Side-chain replacements in a nanobody designed against a bacterial HTH cro/C1-type domain-containing protein

Target, a bacterial HTH cro/C1-type domain-containing protein (possibly a single domain of it): MAYTLNMTPTALKTWRKRNSYSQGRLAKILGVIPLTVSRWERGVRVIPSFLHLALRCLELEGGELKARVRKRKRR

Starting nanobody, numbered sequentially along the chain: QVQLVESGGGLVQAGGSLRLSCAASGRTSSIAIVGWFRQAPGKEREIVGAIVWKGTDTYYADSVRGRVTISRDYAQNTVYLQMNSLKPEDTAVYYCAAWGPGRLPIGNFNKAAQYWGQGTQVTVSS

Backbone model:
Amino acid sequence: MAYTLNMTPTALKTWRKRNSYSQGRLAKILGVIPLTVSRWERGVRVIPSFLHLALRCLELEGGELKARVRKRKRR
Amino acid sequence: QVQLVESGGGLVQAGGSLRLSCAASGRTSSIAIVGWFRQAPGKEREIVGAIVWKGTDTYYADSVRGRVTISRDYAQNTVYLQMNSLKPEDTAVYYCAAWGPGRLPIGNFNKAAQYWGQGTQVTVSS
């Protein structure tokens, strides 16, 4: 049974950079202030155990949007 | 709009197993996460676990970790909660709930759930 691994601060930072989010933009999407994302990534605030599901939803929505845009050719 | 209907509740002996179902209908493309909650008499409603609608990622609360599994039947738009090794403390009304992509939960699971089922009673006898 996978899987309720809490994200580590390093994993969150890596995920955020891989997905091209600033701390501010990710914070806005998640409904928190940028300081909260900074604190999670610095390990001074506990990362919520549910966060990985929210981030996974962002990946799935972003991947579907990117795939649809590529199929439609912008030019 | 999304409708959620729970089923599968009932009376079960301690140590037994039970599988709950949450059938989703309506604009199910608007669902991002489905969660199971429970509320015992006189207690606050609490999360049991959740699953990403378009994938397989799950979350389980510490109180049920190792005893429950959440899965999905994509053909029937149904989410299951399989509960094993049931204890009298698991007696509660169990609710299915859903979040859309614009209101993803982060640490406050009661906030922003947009759709709720009616609940199904689970009673675990000793």

All structures and binding changes described here are computational predictions, not experimental observations.

The first mutant carries G55I in CDR2 of the starting design, which serves as the initial template. The original glycine only grazes target L60. When binding to the target is modelled, the mutant binds less strongly than the template and is set aside. No reliable pose emerges, so its contacts cannot be described. A bulky, β-branched side chain may be hard to accommodate at this point in the loop.

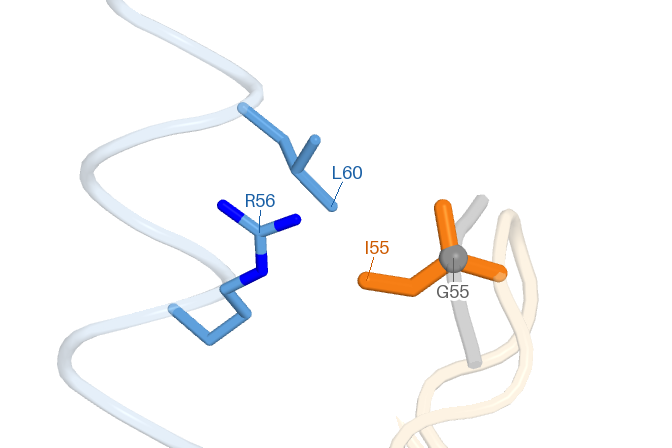
G55I is shown with target R56 and L60, with the old residue in gray, the new one in orange and target residues in blue. Each close-up shows one of several predicted models, with close polar atoms joined by dashes; only those that persist from model to model count as bonds in the text.

G55A replaces the same glycine, again at the fringe of target L60. The mutant's predicted affinity for the target increases, and it becomes the template. A55 rests against target R56. Taken with the isoleucine result, this suggests room for a methyl group, which adds contact and may steady the loop, but not for a large branched side chain.

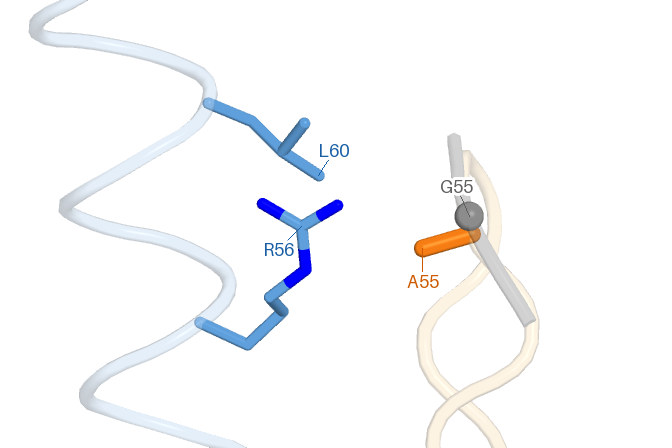
G55A is shown with target R56 and L60.

A50F alters a CDR2 alanine that lies against target F50. In predicted binding, this mutant falls far below the template and is dropped. The new phenylalanine contacts target L53 instead. Target F50 also loses its contact with binder P105 and gains one with binder I106. The added ring probably crowds a space that suits a small residue, disturbing the packing around the target's own aromatic ring.

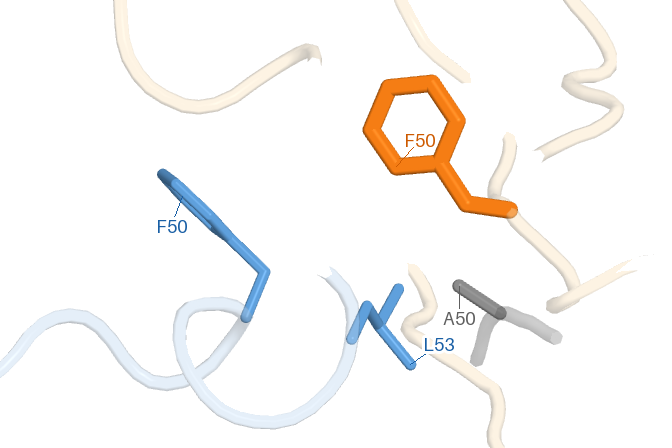
A50F is shown with target F50 and L53.

P105L replaces a CDR3 proline that also leans on target F50. It appears to have little effect on predicted binding, and the template is retained. L105 only brushes target L30 and G31, while neighboring binder I106 gains a backbone-to-backbone hydrogen bond with target L30 and a contact with target F50. These gains may offset the loss of the proline's contact.

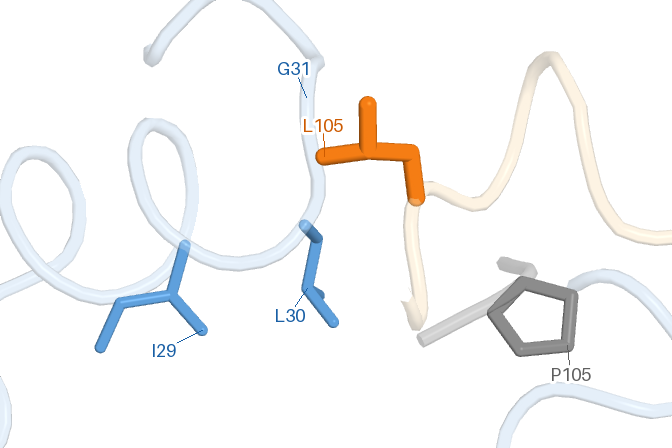
P105L is shown with target I29, L30 and G31, with the old binder superimposed on the new pose.

G107Y places an aromatic side chain at a CDR3 glycine that makes only glancing contact with target P48 and F50. The replacement counts as a gain in predicted binding and joins G55A in the template. Y107 lies against target V32, W40 and R45 and forms a hydrogen bond with that arginine, although binder P105 loses contact with target F50. The ring probably covers a surface that glycine leaves unused, formed by valine, tryptophan and the long arginine side chain.

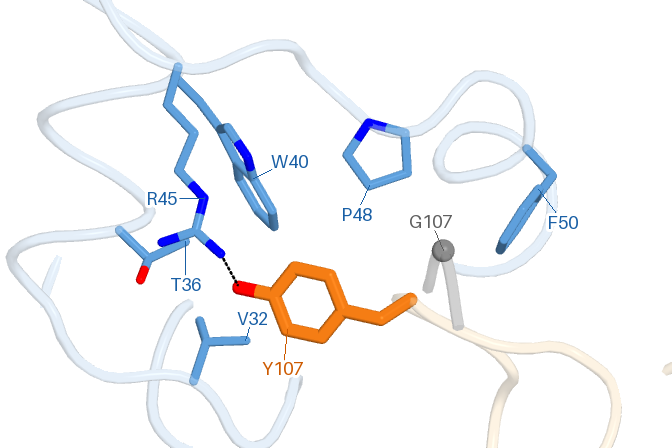
G107Y is shown with target V32, T36, W40, R45, P48 and F50.

The next mutant combines A32I in CDR1 with D57Y in CDR2. Binder A32 sits at the edge of target C57, whereas binder D57 lies along target R56 and forms a salt bridge with it. Versus the template, the double mutant is predicted to bind far worse, and neither replacement is kept. It yields no dependable pose. Loss of the charge pair is a plausible cause, as is crowding by the isoleucine, but the effects cannot be separated.

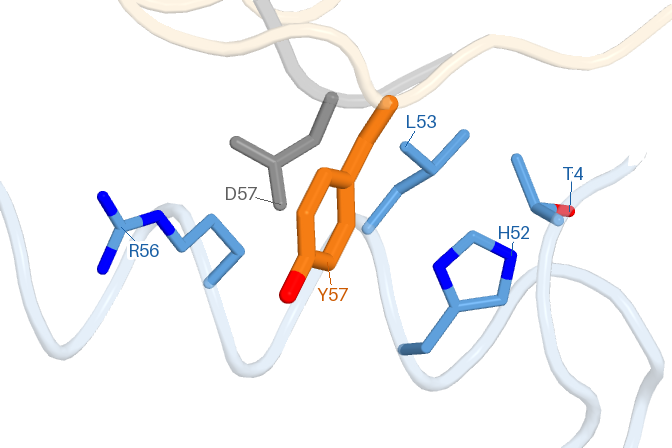
D57Y is shown with target T4, H52, L53 and R56.

L104I changes the branching of a CDR3 leucine seated on target A54 and C57. In the modelled complex, the mutant binds less strongly than the template, so leucine stays. I104 keeps these partners and adds target F50, which also gains contact with binder I33 and A50. The contacts therefore do not explain the decline. Branching closer to the backbone may suit the loop or the target helix less well.

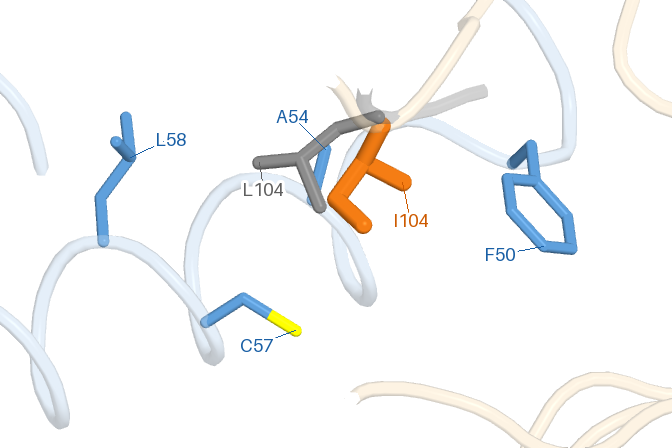
L104I is shown with target F50, A54, C57 and L58.

L104D puts a negative charge in place of the same leucine on target A54 and C57. The mutant's computed affinity decreases sharply, and it is discarded. D104 makes no stable contact with the target, and the pose shifts. Binder I106 leaves target L30 and L51, while binder Y107 trades target W40 for L30. A carboxylate is costly to bury against a nonpolar surface, and removing the leucine seems to unseat the adjoining stretch of CDR3.

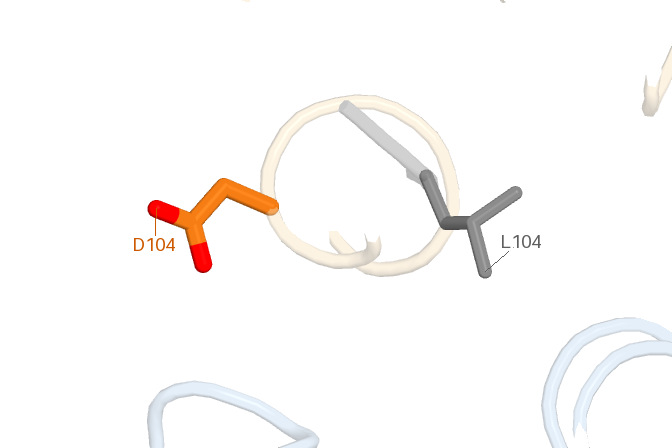
L104D is shown with the old binder superimposed on the new pose and no target residue close enough to draw.

Y107F removes the hydroxyl from the binder tyrosine that contacts target V32, W40 and R45 and hydrogen-bonds to R45. The mutant roughly matches the template in predicted binding, and tyrosine is retained. F107 lacks the hydrogen bond but keeps the packing partners and adds target P48. The advantage over glycine thus seems to come mainly from the aromatic ring.

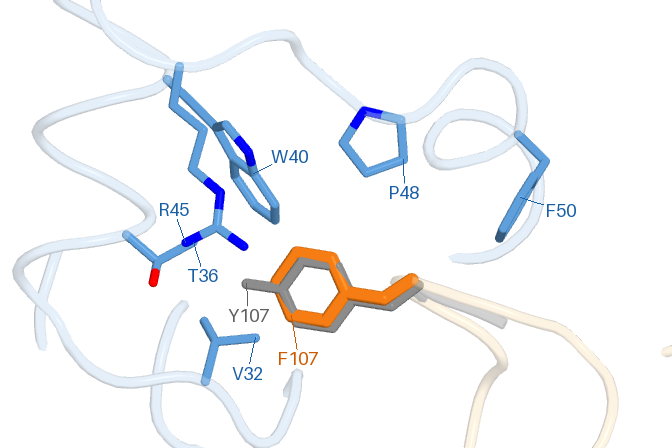
Y107F is shown with target V32, T36, W40, R45, P48 and F50.

W99Y and I106V are introduced together in CDR3. Binder W99 has no persistent target contact, while binder I106 nestles against target L30 and L51. The pair appears to improve predicted binding, and both replacements enter the template. Y99 likewise makes no lasting contact, whereas V106 keeps the target leucines and adds target W40. Binder P105 regains target F50, and binder Y107 gains a hydrogen bond to target W40 while losing target V32. The shorter valine may let the loop settle more closely, but an indirect effect of Y99 is also possible, and neither replacement is tested alone.

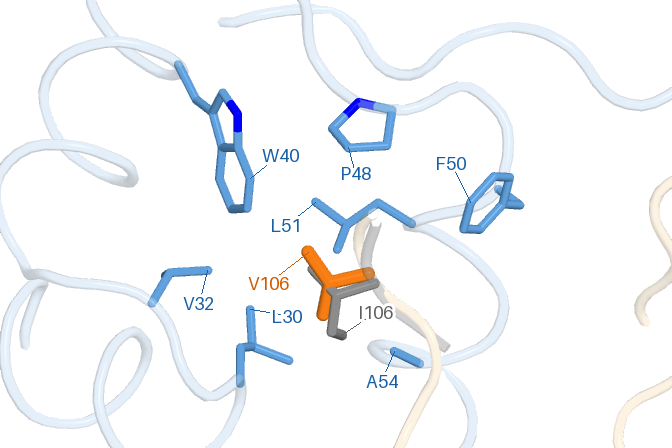
I106V is shown with target L30, V32, W40, P48, F50, L51 and A54.

L104P replaces the binder leucine, which in this template spans target A54, C57 and L58. The replacement counts as a large loss in predicted binding and is not adopted. P104 reaches only target A54. Binder V106 also loses target W40, and binder F109 loses target L53. Proline is shorter than leucine and restricts the backbone. Together with the isoleucine and aspartate mutants, this suggests that the site depends on leucine's reach and shape as well as its hydrophobicity.

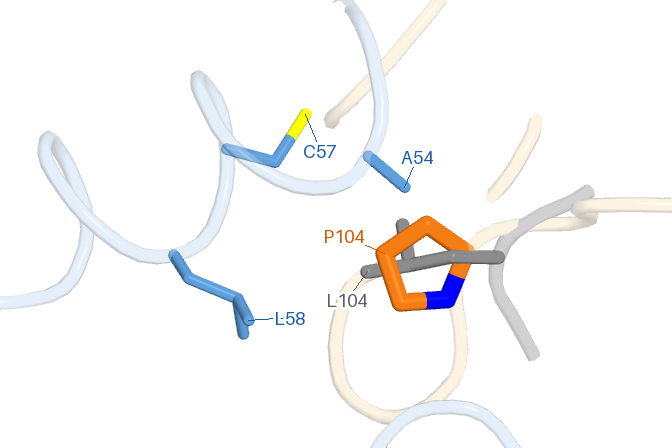
L104P is shown with target A54, C57 and L58.

G100T adds a small polar side chain to a CDR3 position with no consistent target contact. Versus the template, the mutant is predicted to bind about equally well, and glycine stays. T100 does not engage the target either, which probably explains the tolerance.

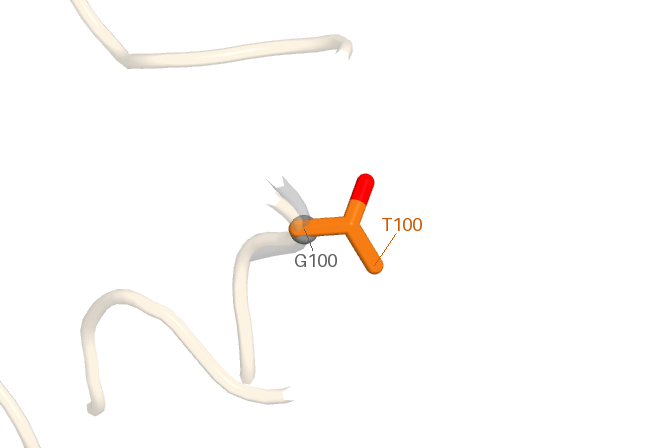
G100T is shown with no target residue close enough to draw.

P101L and N110A are combined in CDR3. Binder P101 just reaches target E61, and binder N110 has no sustained target contact. In the calculation, this mutant binds about as strongly as the template, which remains unchanged. L101 lies against target C57 and E61, while A110 makes no stable contact. The leucine's added packing may be too peripheral to matter, or the other replacement may offset it.

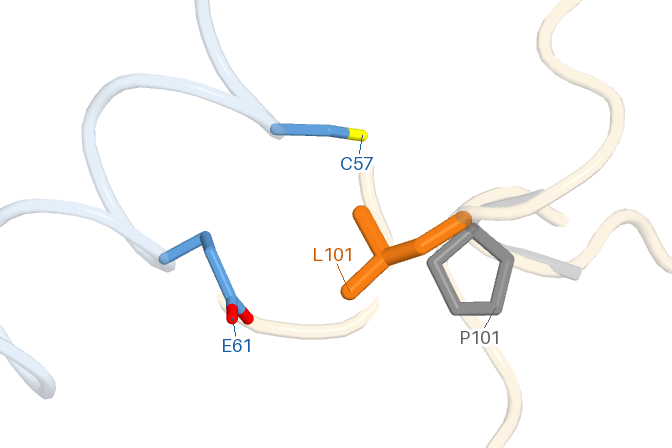
P101L is shown with target C57 and E61.

N110A is then tested alone, removing the amide of a binder residue that does not durably touch the target. The mutant's predicted affinity is essentially maintained, and the replacement is not carried forward. A110 again forms no lasting contact. This argues against a hidden trade-off in the double mutant and suggests that P101L is also close to neutral.

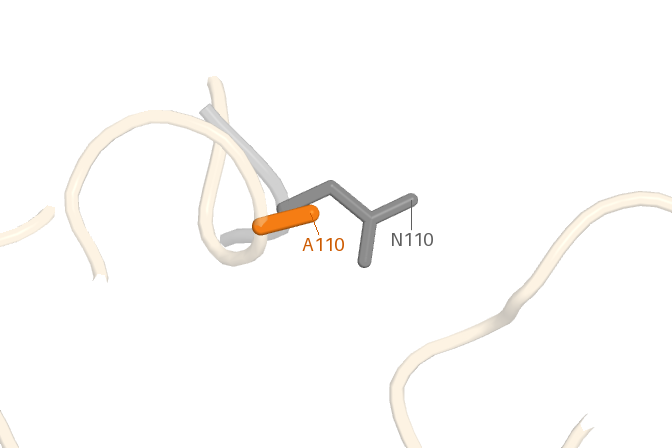
N110A is shown with no target residue close enough to draw.

V106E introduces a charge at the CDR3 valine that sits among target L30, W40 and L51. The mutant falls far short of the template in predicted binding and is rejected. E106 merely skims target V32, P48 and F50. Binder Y107 loses both its packing and its hydrogen bond with target W40, and binder P105 loses target F50. This hydrophobic patch accepts isoleucine or valine but probably cannot compensate for stripping water from a carboxylate, and the neighboring contacts suffer with it.

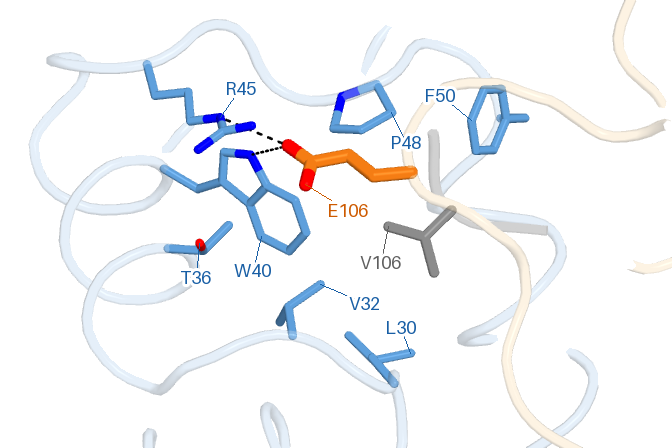
V106E is shown with target L30, V32, T36, W40, R45, P48 and F50.

G102S replaces a CDR3 glycine that has no settled contact with the target. It appears to leave predicted binding about the same, so the template stands. S102 does not engage the target. Binder P105 loses its packing with target F50, and binder Y107 its packing with target R45, which suggests that small rearrangements of these contacts are tolerated.

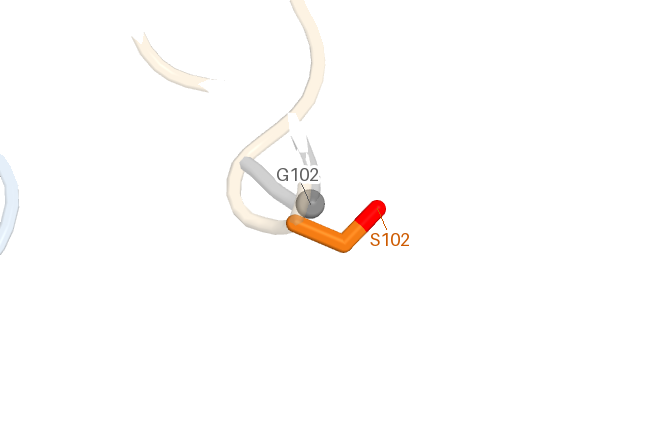
G102S is shown with no target residue close enough to draw.

D57E lengthens the CDR2 acid that lies along target R56 and forms a salt bridge with it. The replacement counts as neutral for predicted binding, and aspartate is kept. E57 preserves both the packing and the salt bridge. The flexible arginine can probably accommodate an acid of either length.

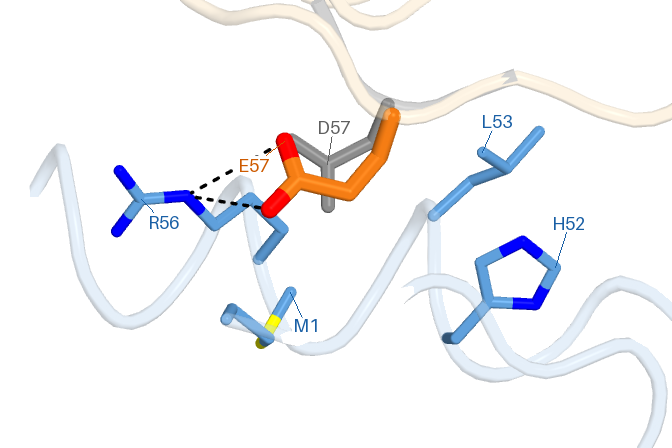
D57E is shown with target M1, H52, L53 and R56.

V52E places an acid at the CDR2 valine that rests on target L53, R56 and C57. Versus the template, the mutant is expected to bind far worse and is not retained. E52 contacts target R56 and forms a salt bridge with it, but binder D57 loses its own packing and salt bridge there. The pose shifts: binder I33 moves from target L53 to R56, and binder framework residue I47 meets target L5 and F50. The glutamate seems merely to take over an existing charge pair while giving up the valine's nonpolar contacts with target L53 and C57.

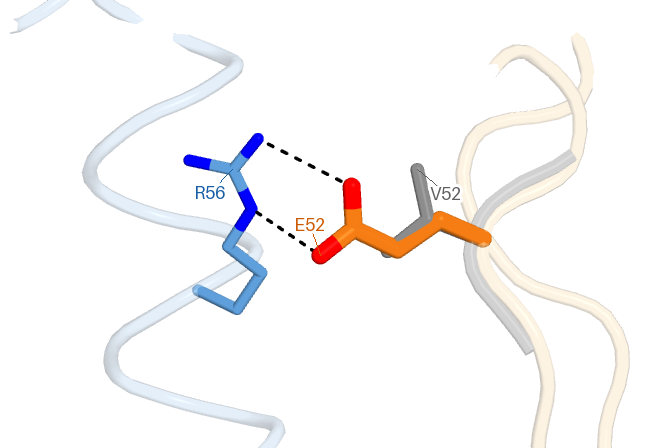
V52E is shown with target R56, with the old binder superimposed on the new pose.

The best design overall carries G55A, W99Y, I106V and G107Y. It is predicted to bind far better than the starting nanobody, and its interface is modelled with confidence.

Final nanobody: QVQLVESGGGLVQAGGSLRLSCAASGRTSSIAIVGWFRQAPGKEREIVGAIVWKATDTYYADSVRGRVTISRDYAQNTVYLQMNSLKPEDTAVYYCAAYGPGRLPVYNFNKAAQYWGQGTQVTVSS

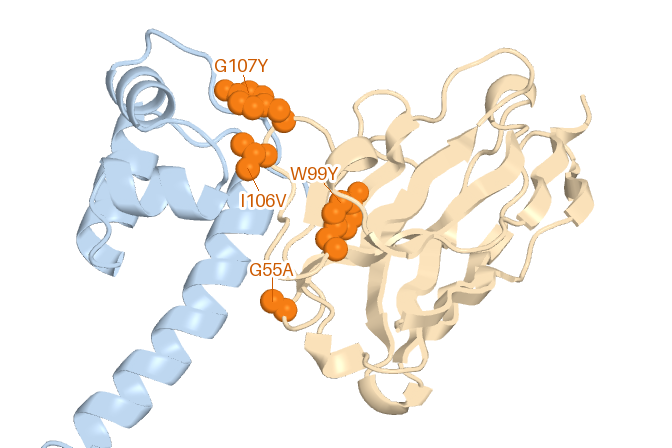
The final complex is shown with the target in pale blue, the binder in pale orange and the side chains that differ from the start as orange spheres.

For this target, the predictions favor a largely hydrophobic interface built from CDR2 and CDR3. In CDR3, they favor leucine at binder position 104 against target A54, C57 and L58, and a compact nonpolar residue such as valine at 106 against target L30, W40 and L51. Position 107 calls for an aromatic ring over target W40, R45 and P48, with tyrosine and phenylalanine serving about equally well. In CDR2, they favor valine at 52 against target L53, R56 and C57, and alanine at both 50 and 55. Either aspartate or glutamate at 57 pairs with target R56.

Binder I33, Y59 and F109 complete the packing around target F50, L53 and C57, and binder T58 makes a backbone hydrogen bond with target H52, although none of these positions is varied. Binder positions 100, 101, 102, 105 and 110 tolerate the replacements tried without a predicted gain. The predictions disfavor acids at the nonpolar contact positions 52, 104 and 106, even where a new salt bridge forms, along with bulky side chains at 50 or 55 and isoleucine or proline at 104.